Client: The target is shikimate kinase from Ekhidna: MSQKIFLIGLPGAGKTTLGLDLAVDLGVQFVDLDQDIEKAEKCSIREIFELKGEAHFRQLEKYHLEKVINEIDSFVMATGGGTPCFFDNMEVMQKAGTICYINTPIEEIQMRIEKDTTRPLMKTNTLENLLDQRKEWYRRADHTIQKYKELIAVFKS

The starting minibinder is: QEKKEWKAVFKEENGKDYLKIYKLENGEYKLIFDKELSKELTPDMLELVEELKKVVDMEIVFVN

The predicted pose of the binder on its target:
């Protein structure tokens, strides 16, 4: 049986780390959507934003999301923080498989982004505002997860 | 060419990527955030900065 698993959540939530661990434990391929885009386009995401802008990146994101779904039978995919918020990507992922929202506490995300600094990038409420703008999309996930233990439990009972 | 209140600079230096964010205070940009970006973190930080630009007066600058 094919098994397609999508991890969504804020930047810095740990989607890549948790997704790689999950893929290993389930014996399926791990896909990082951003890395897959870079490989296929032979261009870094930084360069895509710089040269073509966010709107173009979102079109590439949609194209490569659907391409991976169509070409790989089983995987765990780490998506970008904005992936579920554009086009019909959330619906495409939901029809293709299982969506897990990695709901890492804001304080933990801030520590990962701003480690070893006494000058925080932004007030915690800035990350909360970003979450508020996106939470309606993230809440459509099939599962909400904070810890790997919860994530693996969804798929191994 | 009015200065933005915030400036986010994505800089490649010696094969490493950095995000530096400045806030305009008293006519001078003061460094608020300075982080070396791993390859995995770079797309996440680009998305975060693009979202911030939508809610704060920020420009995004790319330098080599």
């Amino acid at each position: 049986m094919s098994q397609k698993i999508f991890l969504i959540g804020l930047p810095g939530a740990g989607k890549t780390t948790l997704g790689l661990d999950l893929a290993v434990d389930l014996g399926v391929q791990f896909v990082d959507l951003d890395q897959d885009i870079e490989k296929a386009e032979k261009c870094s995401i930084r360069e895509i934003f710089e040269l073509k802008g966010e709107a173009h990146f979102r079109q590439l994101e949609k194209y490569h999301l659907e391409k991976v779904i169509n070409e790989i039978d089983s995987f765990v995919m780490a998506t970008g923080g904005g992936t579920p918020c554009f086009f019909d990507n959330m619906e495409v992922m939901q029809k293709a498989g299982t969506i897990c929202y990695i709901n890492t506490p804001i304080e933990e995300i801030q520590m990962r982004i701003e480690k070893d600094t006494t000058r925080p990038l932004m007030k915690t409420n800035t990350l909360e505002n970003l979450l508020d703008q996106r939470k309606e999309w993230y809440r459509r996930a099939d599962h909400t997860i904070q810890k790997y233990k919860e994530l693996i439990a969804v798929f191994k009972s | 060419q009015e200065k933005k209140e915030w400036k986010a600079v994505f800089k490649e230096e010696n094969g490493k990527d950095y995000l530096k964010i400045y806030k305009l205070e008293n006519g001078e940009y003061k460094l608020i955030f300075d982080k070396e970006l791993s390859k995995e973190l770079t797309p996440d930080m680009l998305e975060l900065v693009e979202e911030l630009k939508k809610v704060v007066d920020m420009e995004i600058v790319f330098v080599n």

Consultant: All structures and binding effects here are predicted from modelled interfaces, not measured.

Client: What is the expected effect of the binder mutations F33D and D44T?

Consultant: They are expected to diminish binding. On strand 3, binder Phe33 rests against target Ile113, Glu114 and Leu121, while Asp44, on the binder's helix, meets target Pro11 near Asp34. The variant cannot be placed reliably. Putting a charge on a partly greasy patch may cost more than threonine saves in repulsion.

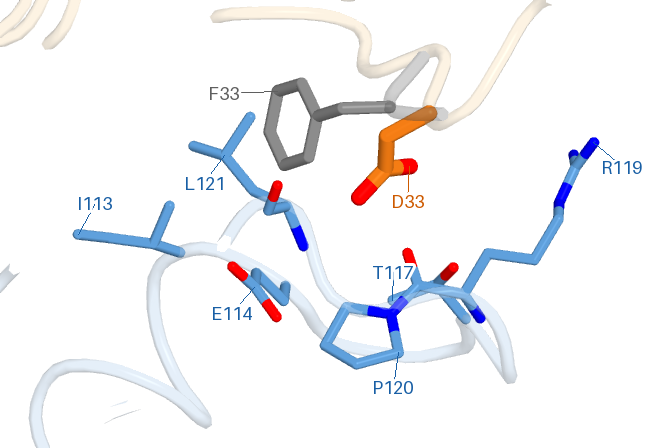
F33D overlaid on the earlier pose, with the old side chain gray, the new one orange and target residues, including Ile113 and Leu121, blue. Each close-up shows one of several predicted models, with close polar atoms joined by dashes; some don't hold up in repeat predictions, and the text doesn't count them.

Client: How do I32K and F62N alter recognition?

Consultant: Predicted recognition worsens. Binder Ile32 only grazes the target, but Phe62, on strand 4, lies against target Arg46, Phe49 and Glu50. Losing that ring is the likelier cause, though the new contacts are uncertain.

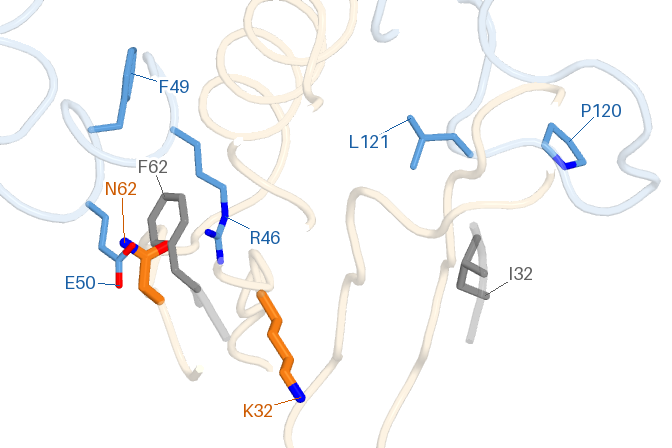
F62N and I32K overlaid on the earlier pose, with target Arg46, Phe49 and Pro120.

Client: Assume M45D and E50V are introduced. Is binding predicted to drop?

Consultant: Yes, it is predicted to drop. On the binder's helix, Met45 touches target Ile113, and Glu50 touches target Phe49 and Glu54. No dependable arrangement emerges for the variant. Aspartate probably suits the nonpolar Ile113 poorly, but either mutation could be responsible.

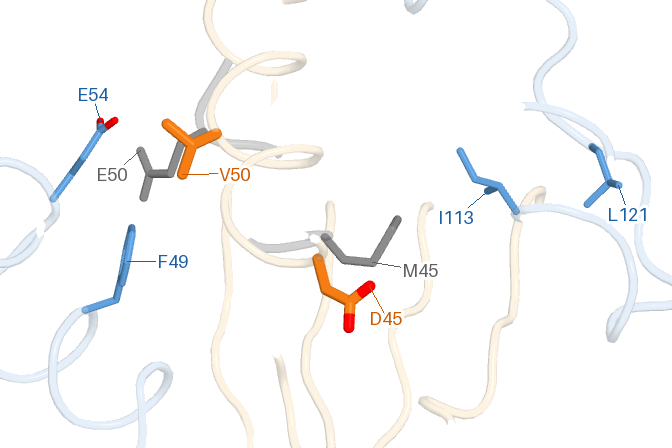
E50V and M45D with target Phe49, Glu54 and Ile113.

Client: How does F33Y with L46F compare with the working design, still the starting sequence?

Consultant: Its predicted affinity falls short. Binder Leu46 nestles against target Ile45, Arg46 and Phe49, where a ring may be too bulky, and tyrosine at binder position 33 adds a hydroxyl near nonpolar surface. Without a trustworthy pose, both explanations are tentative.

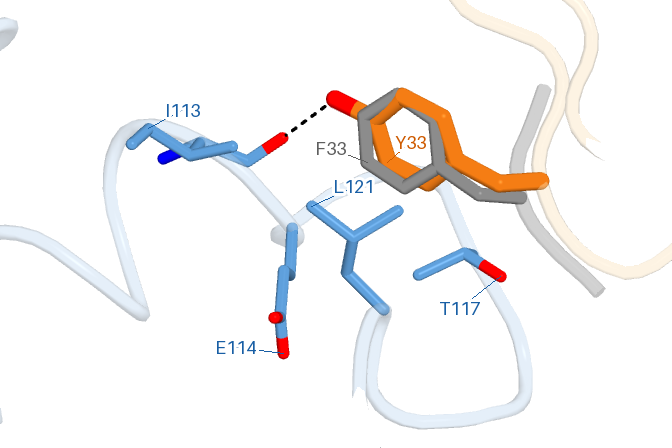
F33Y with target Ile113, Glu114 and Leu121.

Client: Do L48I and F62Y make a stronger binder?

Consultant: Yes, stronger by prediction, and both enter the working design. On the helix, binder Leu48 touches target Leu127; Ile48 also reaches Pro11 and Ile113, suggesting its branching fits better. Binder Tyr62 keeps a ring against target Arg46 and Glu50, though not Phe49 in this model. Binder Asp44 gains a hydrogen bond to the backbone of target Gly12, while binder Leu52 leaves target Met122. Neither mutation can take sole credit.

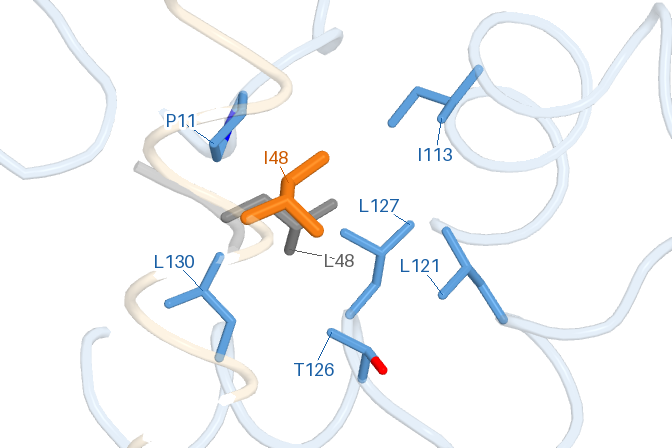
L48I with target Pro11, Ile113 and Leu127.

Client: Do K35Q, L46F and I48L compromise recognition?

Consultant: Yes, predicted recognition suffers badly. Binder Lys35, on strand 3, leans on target Ile113, as does binder Ile48, so this step may loosen that patch while crowding target Ile45 and Phe49 with a ring. The variant's own contacts are unresolved.

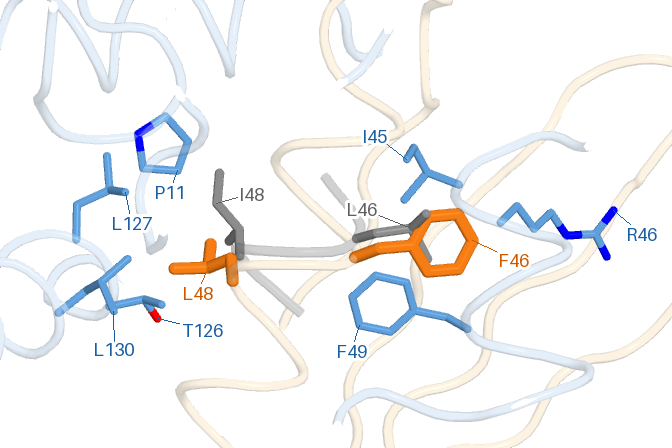
L46F and I48L with target Pro11, Ile45, Phe49 and Leu127.

Client: What should I expect from F10V, D34F and Y62F?

Consultant: Binding is expected to diminish sharply. Binder Phe10 and Asp34 merely brush target Arg46 and Thr117, respectively, and binder position 62 returns to a ring that fitted before. The variant has no reliable placement, and these contacts do not explain so large a loss.

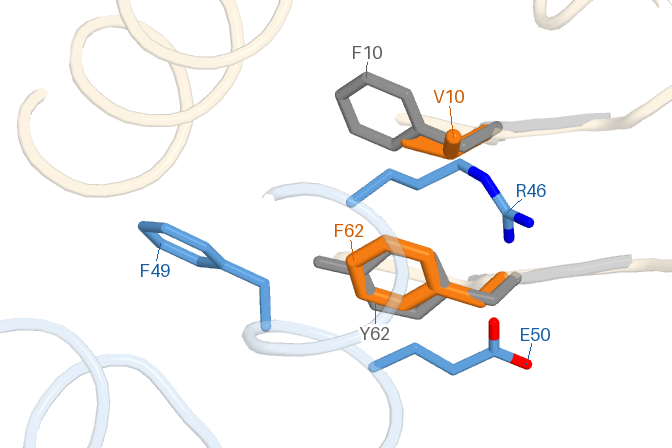
Y62F and F10V with target Arg46, Phe49 and Glu50.

Client: How do E47D, E51A and V55I change recognition?

Consultant: Predicted recognition improves, and all three helix mutations are kept. Binder Glu47 forms a salt bridge with target Arg134; the shorter Asp47 pairs with both Arg58 and Arg134 and still hydrogen-bonds to the target's Gly82 backbone. Binder Ala51 gives up a bridge to Arg134 but removes a negative charge near target Glu54. Binder Ile55 settles against target Asn129, which valine only skims. Better charge placement may be the reason, though no mutation is isolated.

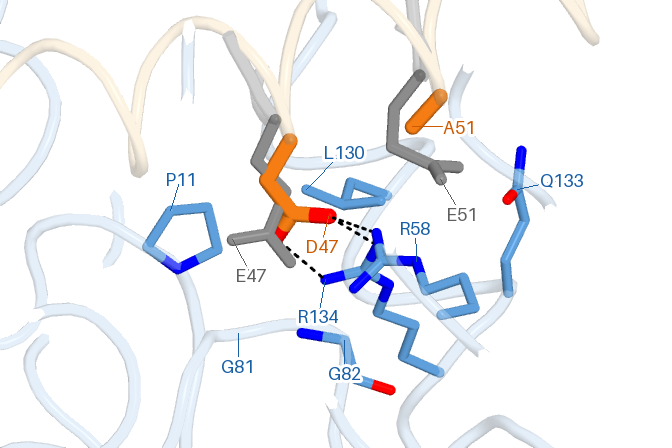
E47D and E51A with target Arg58, Gly82 and Arg134.

Client: Suppose K11E, I21V and F33V come in. Does predicted binding drop?

Consultant: Yes, it is predicted to drop steeply. Binder Ile21, on strand 2, contacts target Leu121, binder Phe33 now meets target Thr117, and binder Lys11 hardly reaches the target. The smaller valines may leave gaps, although no clear pose confirms this.

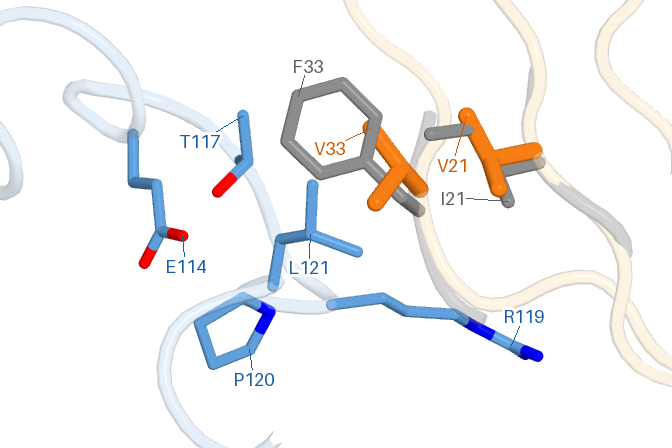
F33V and I21V overlaid on the earlier pose, with target Thr117 and Leu121.

Client: How does E12L with F33Y compare with the working design?

Consultant: It falls far short in predicted affinity. Binder Glu12, on strand 1, only grazes target Arg46, and the variant's placement is uncertain. Tyrosine again replaces binder Phe33 in a losing step, hinting that the hydroxyl is unwelcome, but it never appears alone.

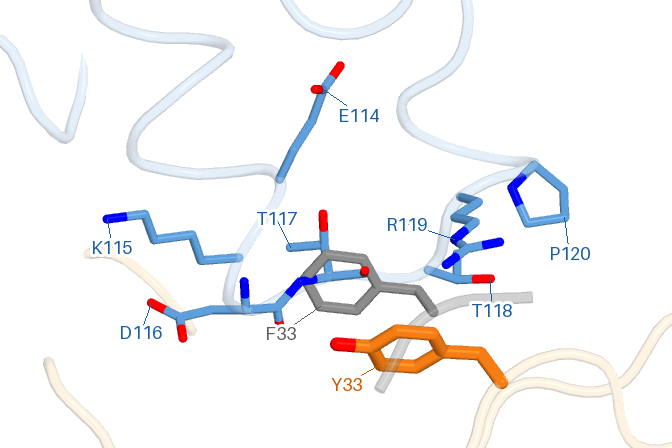
F33Y with target Glu114, Thr117 and Arg119.

Client: Is the D17R, D47Q and E50M variant a stronger binder?

Consultant: No, it is predicted to be much weaker. Binder Asp17, on strand 2, pairs with target Arg46, and binder Asp47 with target Arg58 and Arg134. Reversing one charge and neutralising the other probably breaks those bridges. With no credible pose, methionine's effect beside target Phe49 is unknown.

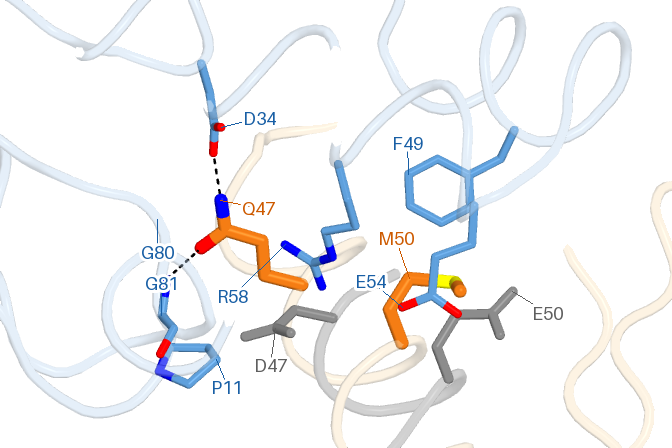
D47Q and E50M with target Phe49, Glu54 and Arg58.

Client: Do D47S and Y62R impair recognition?

Consultant: Yes, severely, according to the prediction. Serine lacks the charge that binder Asp47 offers the target's arginines, and replacing binder Tyr62 swaps a ring for a positive charge near target Arg46. Both plausibly hurt, though the new contacts cannot be established.

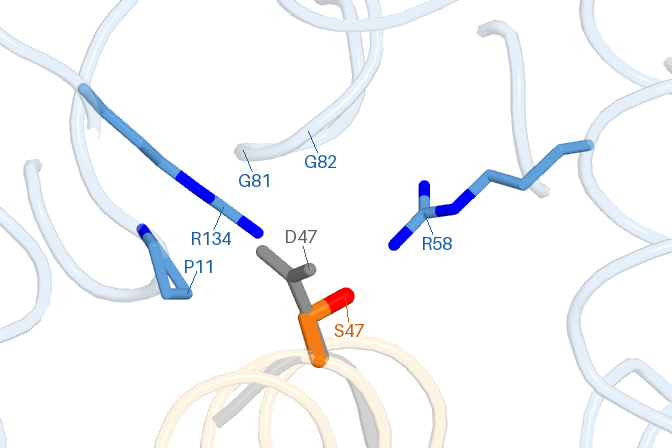
D47S overlaid on the earlier pose, with target Arg58, Gly82 and Arg134.

Client: What is the expected effect of T42F and N64R?

Consultant: They are expected to diminish binding greatly. The binder's terminal Asn64 hydrogen-bonds to target Arg46; Arg64 instead pairs with target Glu50 and brings like charge near Arg46. On the helix, binder Phe42 presses on Arg46, which threonine scarcely reaches. Meanwhile binder Phe10 and Leu46 lose their hold on that arginine, and binder Pro43 leaves target Ile45. Bulk and charge together may unsettle this patch.

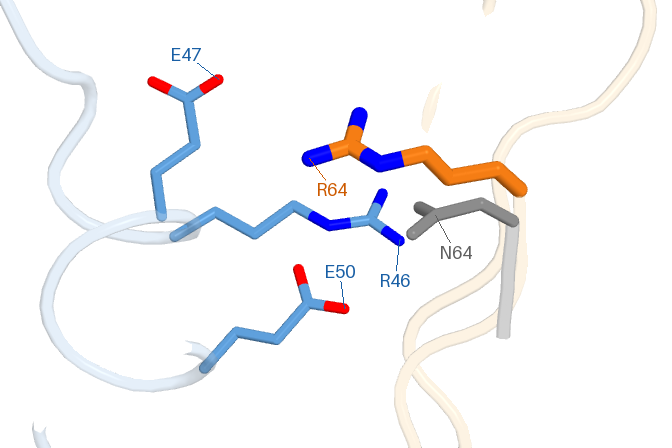
N64R with target Arg46, Glu47 and Glu50.

Client: How do I21Q and M45F affect recognition?

Consultant: Modelled recognition worsens greatly. Binder Gln21 still touches target Leu121, but is a more polar partner than isoleucine. Binder Phe45 finds no steady contact, whereas the flexible methionine reaches target Ile113. The binder shifts, its Ile48 leaving target Leu127 and its Asp44 approaching target Asp34. A new bridge from binder Glu12 to target Arg46 apparently cannot compensate.

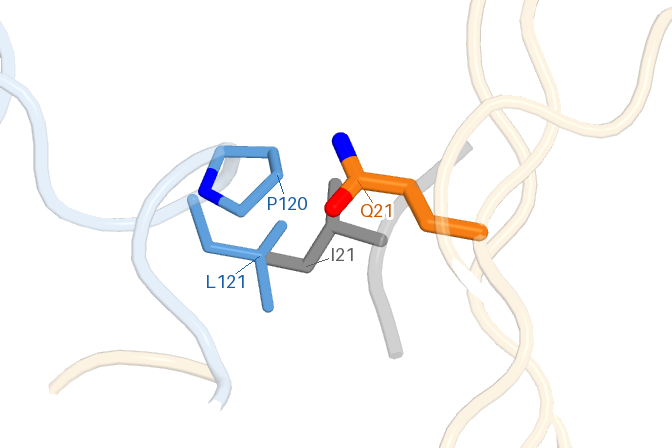
I21Q with target Pro120 and Leu121.

Client: With D47N and N64Q, is binding predicted to fall?

Consultant: Yes, it is predicted to fall a long way. Asparagine resembles binder Asp47 in shape but is neutral, suggesting that charge matters beside target Arg58 and Arg134. However, lengthening binder Asn64 could also disturb its hydrogen bond to target Arg46, and no settled pose separates these possibilities.

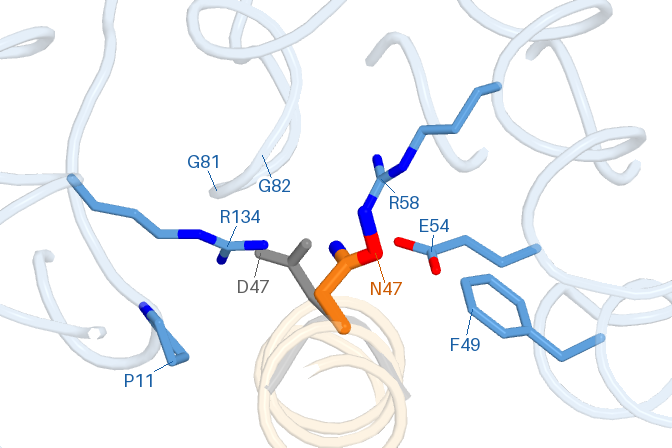
D47N with target Arg58, Gly82 and Arg134.

Client: How does the I32W, L46E and I55L variant compare in affinity?

Consultant: It is predicted to trail the working design by far. Binder Ile32 makes only glancing contact, and Ile55 touches target Asn129. The main suspect is a charge replacing binder Leu46 against the hydrophobic target Ile45 and Phe49, though the variant's geometry is uncertain.

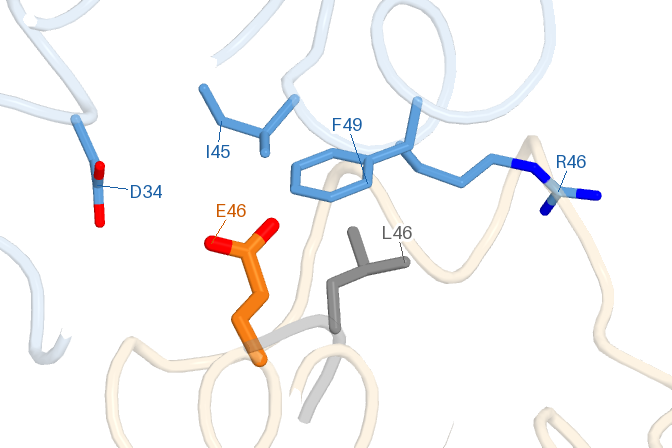
L46E overlaid on the earlier pose, with target Ile45, Arg46 and Phe49.

Client: Do E12R and D17E give a stronger binder?

Consultant: Yes, predicted binding is stronger, and both join the working design. Where binder Glu12 hardly meets the target, Arg12 lies along target Arg46 despite their like charges and forms a salt bridge with target Glu47. Binder Glu17 keeps aspartate's bridge to Arg46 and adds packing, perhaps offsetting that repulsion. Elsewhere, binder Thr42 gains target Arg46 and binder Leu52 gains target Leu130, while some contacts lapse, including binder Asp44's bond to target Gly12. The credit belongs to the pair.

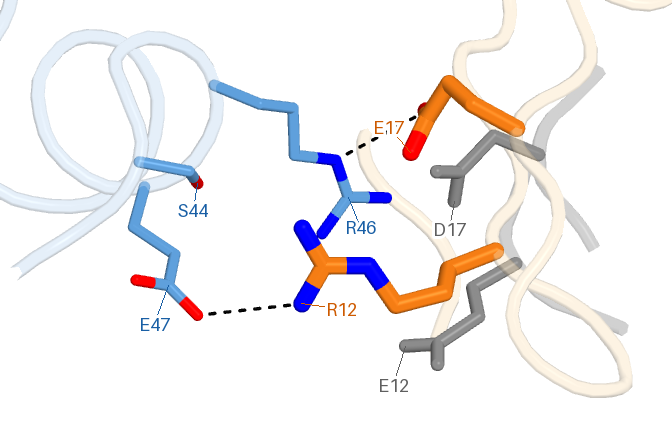
E12R and D17E with target Ser44, Arg46 and Glu47.

Client: Do I32E and V56E compromise recognition?

Consultant: Yes, heavily, in the prediction. Binder Ile32 now rests on target Arg119, and binder Val56, in a loop, on target Thr126. Glutamate could in principle pair with that arginine, but no convincing complex emerges. Losing nonpolar packing may be the cost.

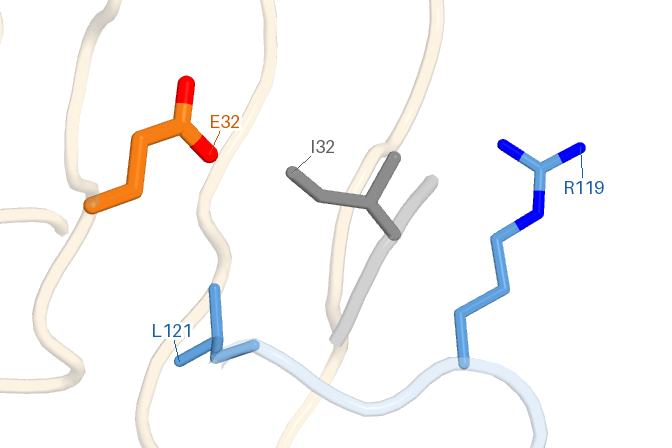
I32E overlaid on the earlier pose, with target Arg119 and Leu121.

Client: What is expected from I32E, E50Y and V56E together?

Consultant: Binding is expected to diminish greatly. Replacing binder Glu50 removes a like charge near target Glu54 and offers a ring to target Phe49, yet it does not rescue the two glutamate mutations. The pose remains undetermined, as does tyrosine's own effect.

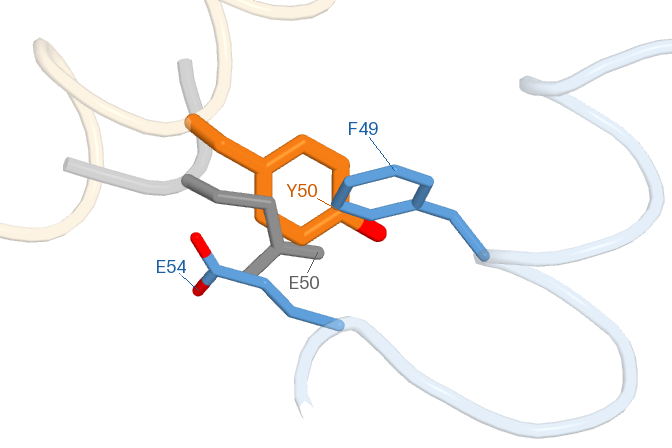
E50Y with target Phe49 and Glu54.

Client: Which design is best overall?

Consultant: The one carrying E12R, D17E, E47D, L48I, E51A, V55I and F62Y. It is predicted to bind far better than the start, with a confidently modelled interface: QEKKEWKAVFKRENGKEYLKIYKLENGEYKLIFDKELSKELTPDMLDIVEALKKIVDMEIVYVN

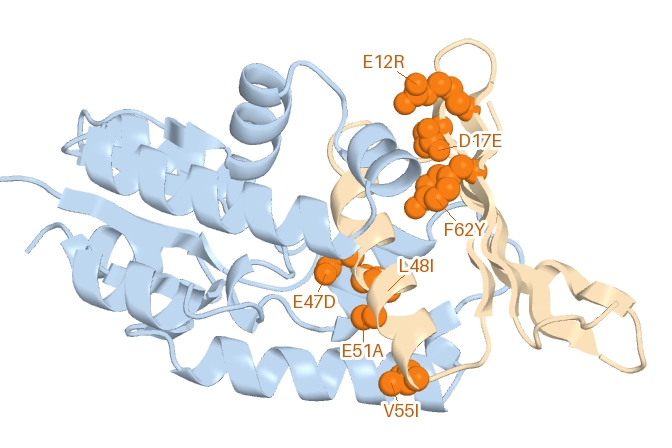
The final complex, with the target pale blue, the binder pale orange and side chains that differ from the start as orange spheres.

Client: What does this target want from a binder?

Consultant: Every step combines mutations, so single-position preferences are inferences. On the binder's helix, the predictions favor aspartate at 47, facing target Arg58, Arg134 and the Gly82 backbone. Around it they favor nonpolar side chains: Met45 against target Ile113, Leu46 against target Ile45 and Phe49, Ile48 against target Pro11, a small Ala51 by target Leu130, and Ile55 and the adjoining Val56 on target Thr126.

On the binder's strands, they favor hydrophobic Ile21, Ile32 and Phe33 over target Arg119 and Leu121. They also favor surrounding target Arg46 with an acid at binder position 17, an aromatic ring at 62 and a hydrogen-bonding asparagine at 64, with binder Arg12 reaching target Glu47.

They argue against neutralising binder position 47, putting acids at its hydrophobic contacts, placing rings at 45 or 46, replacing Phe33, or introducing arginine at 17, 62 or 64.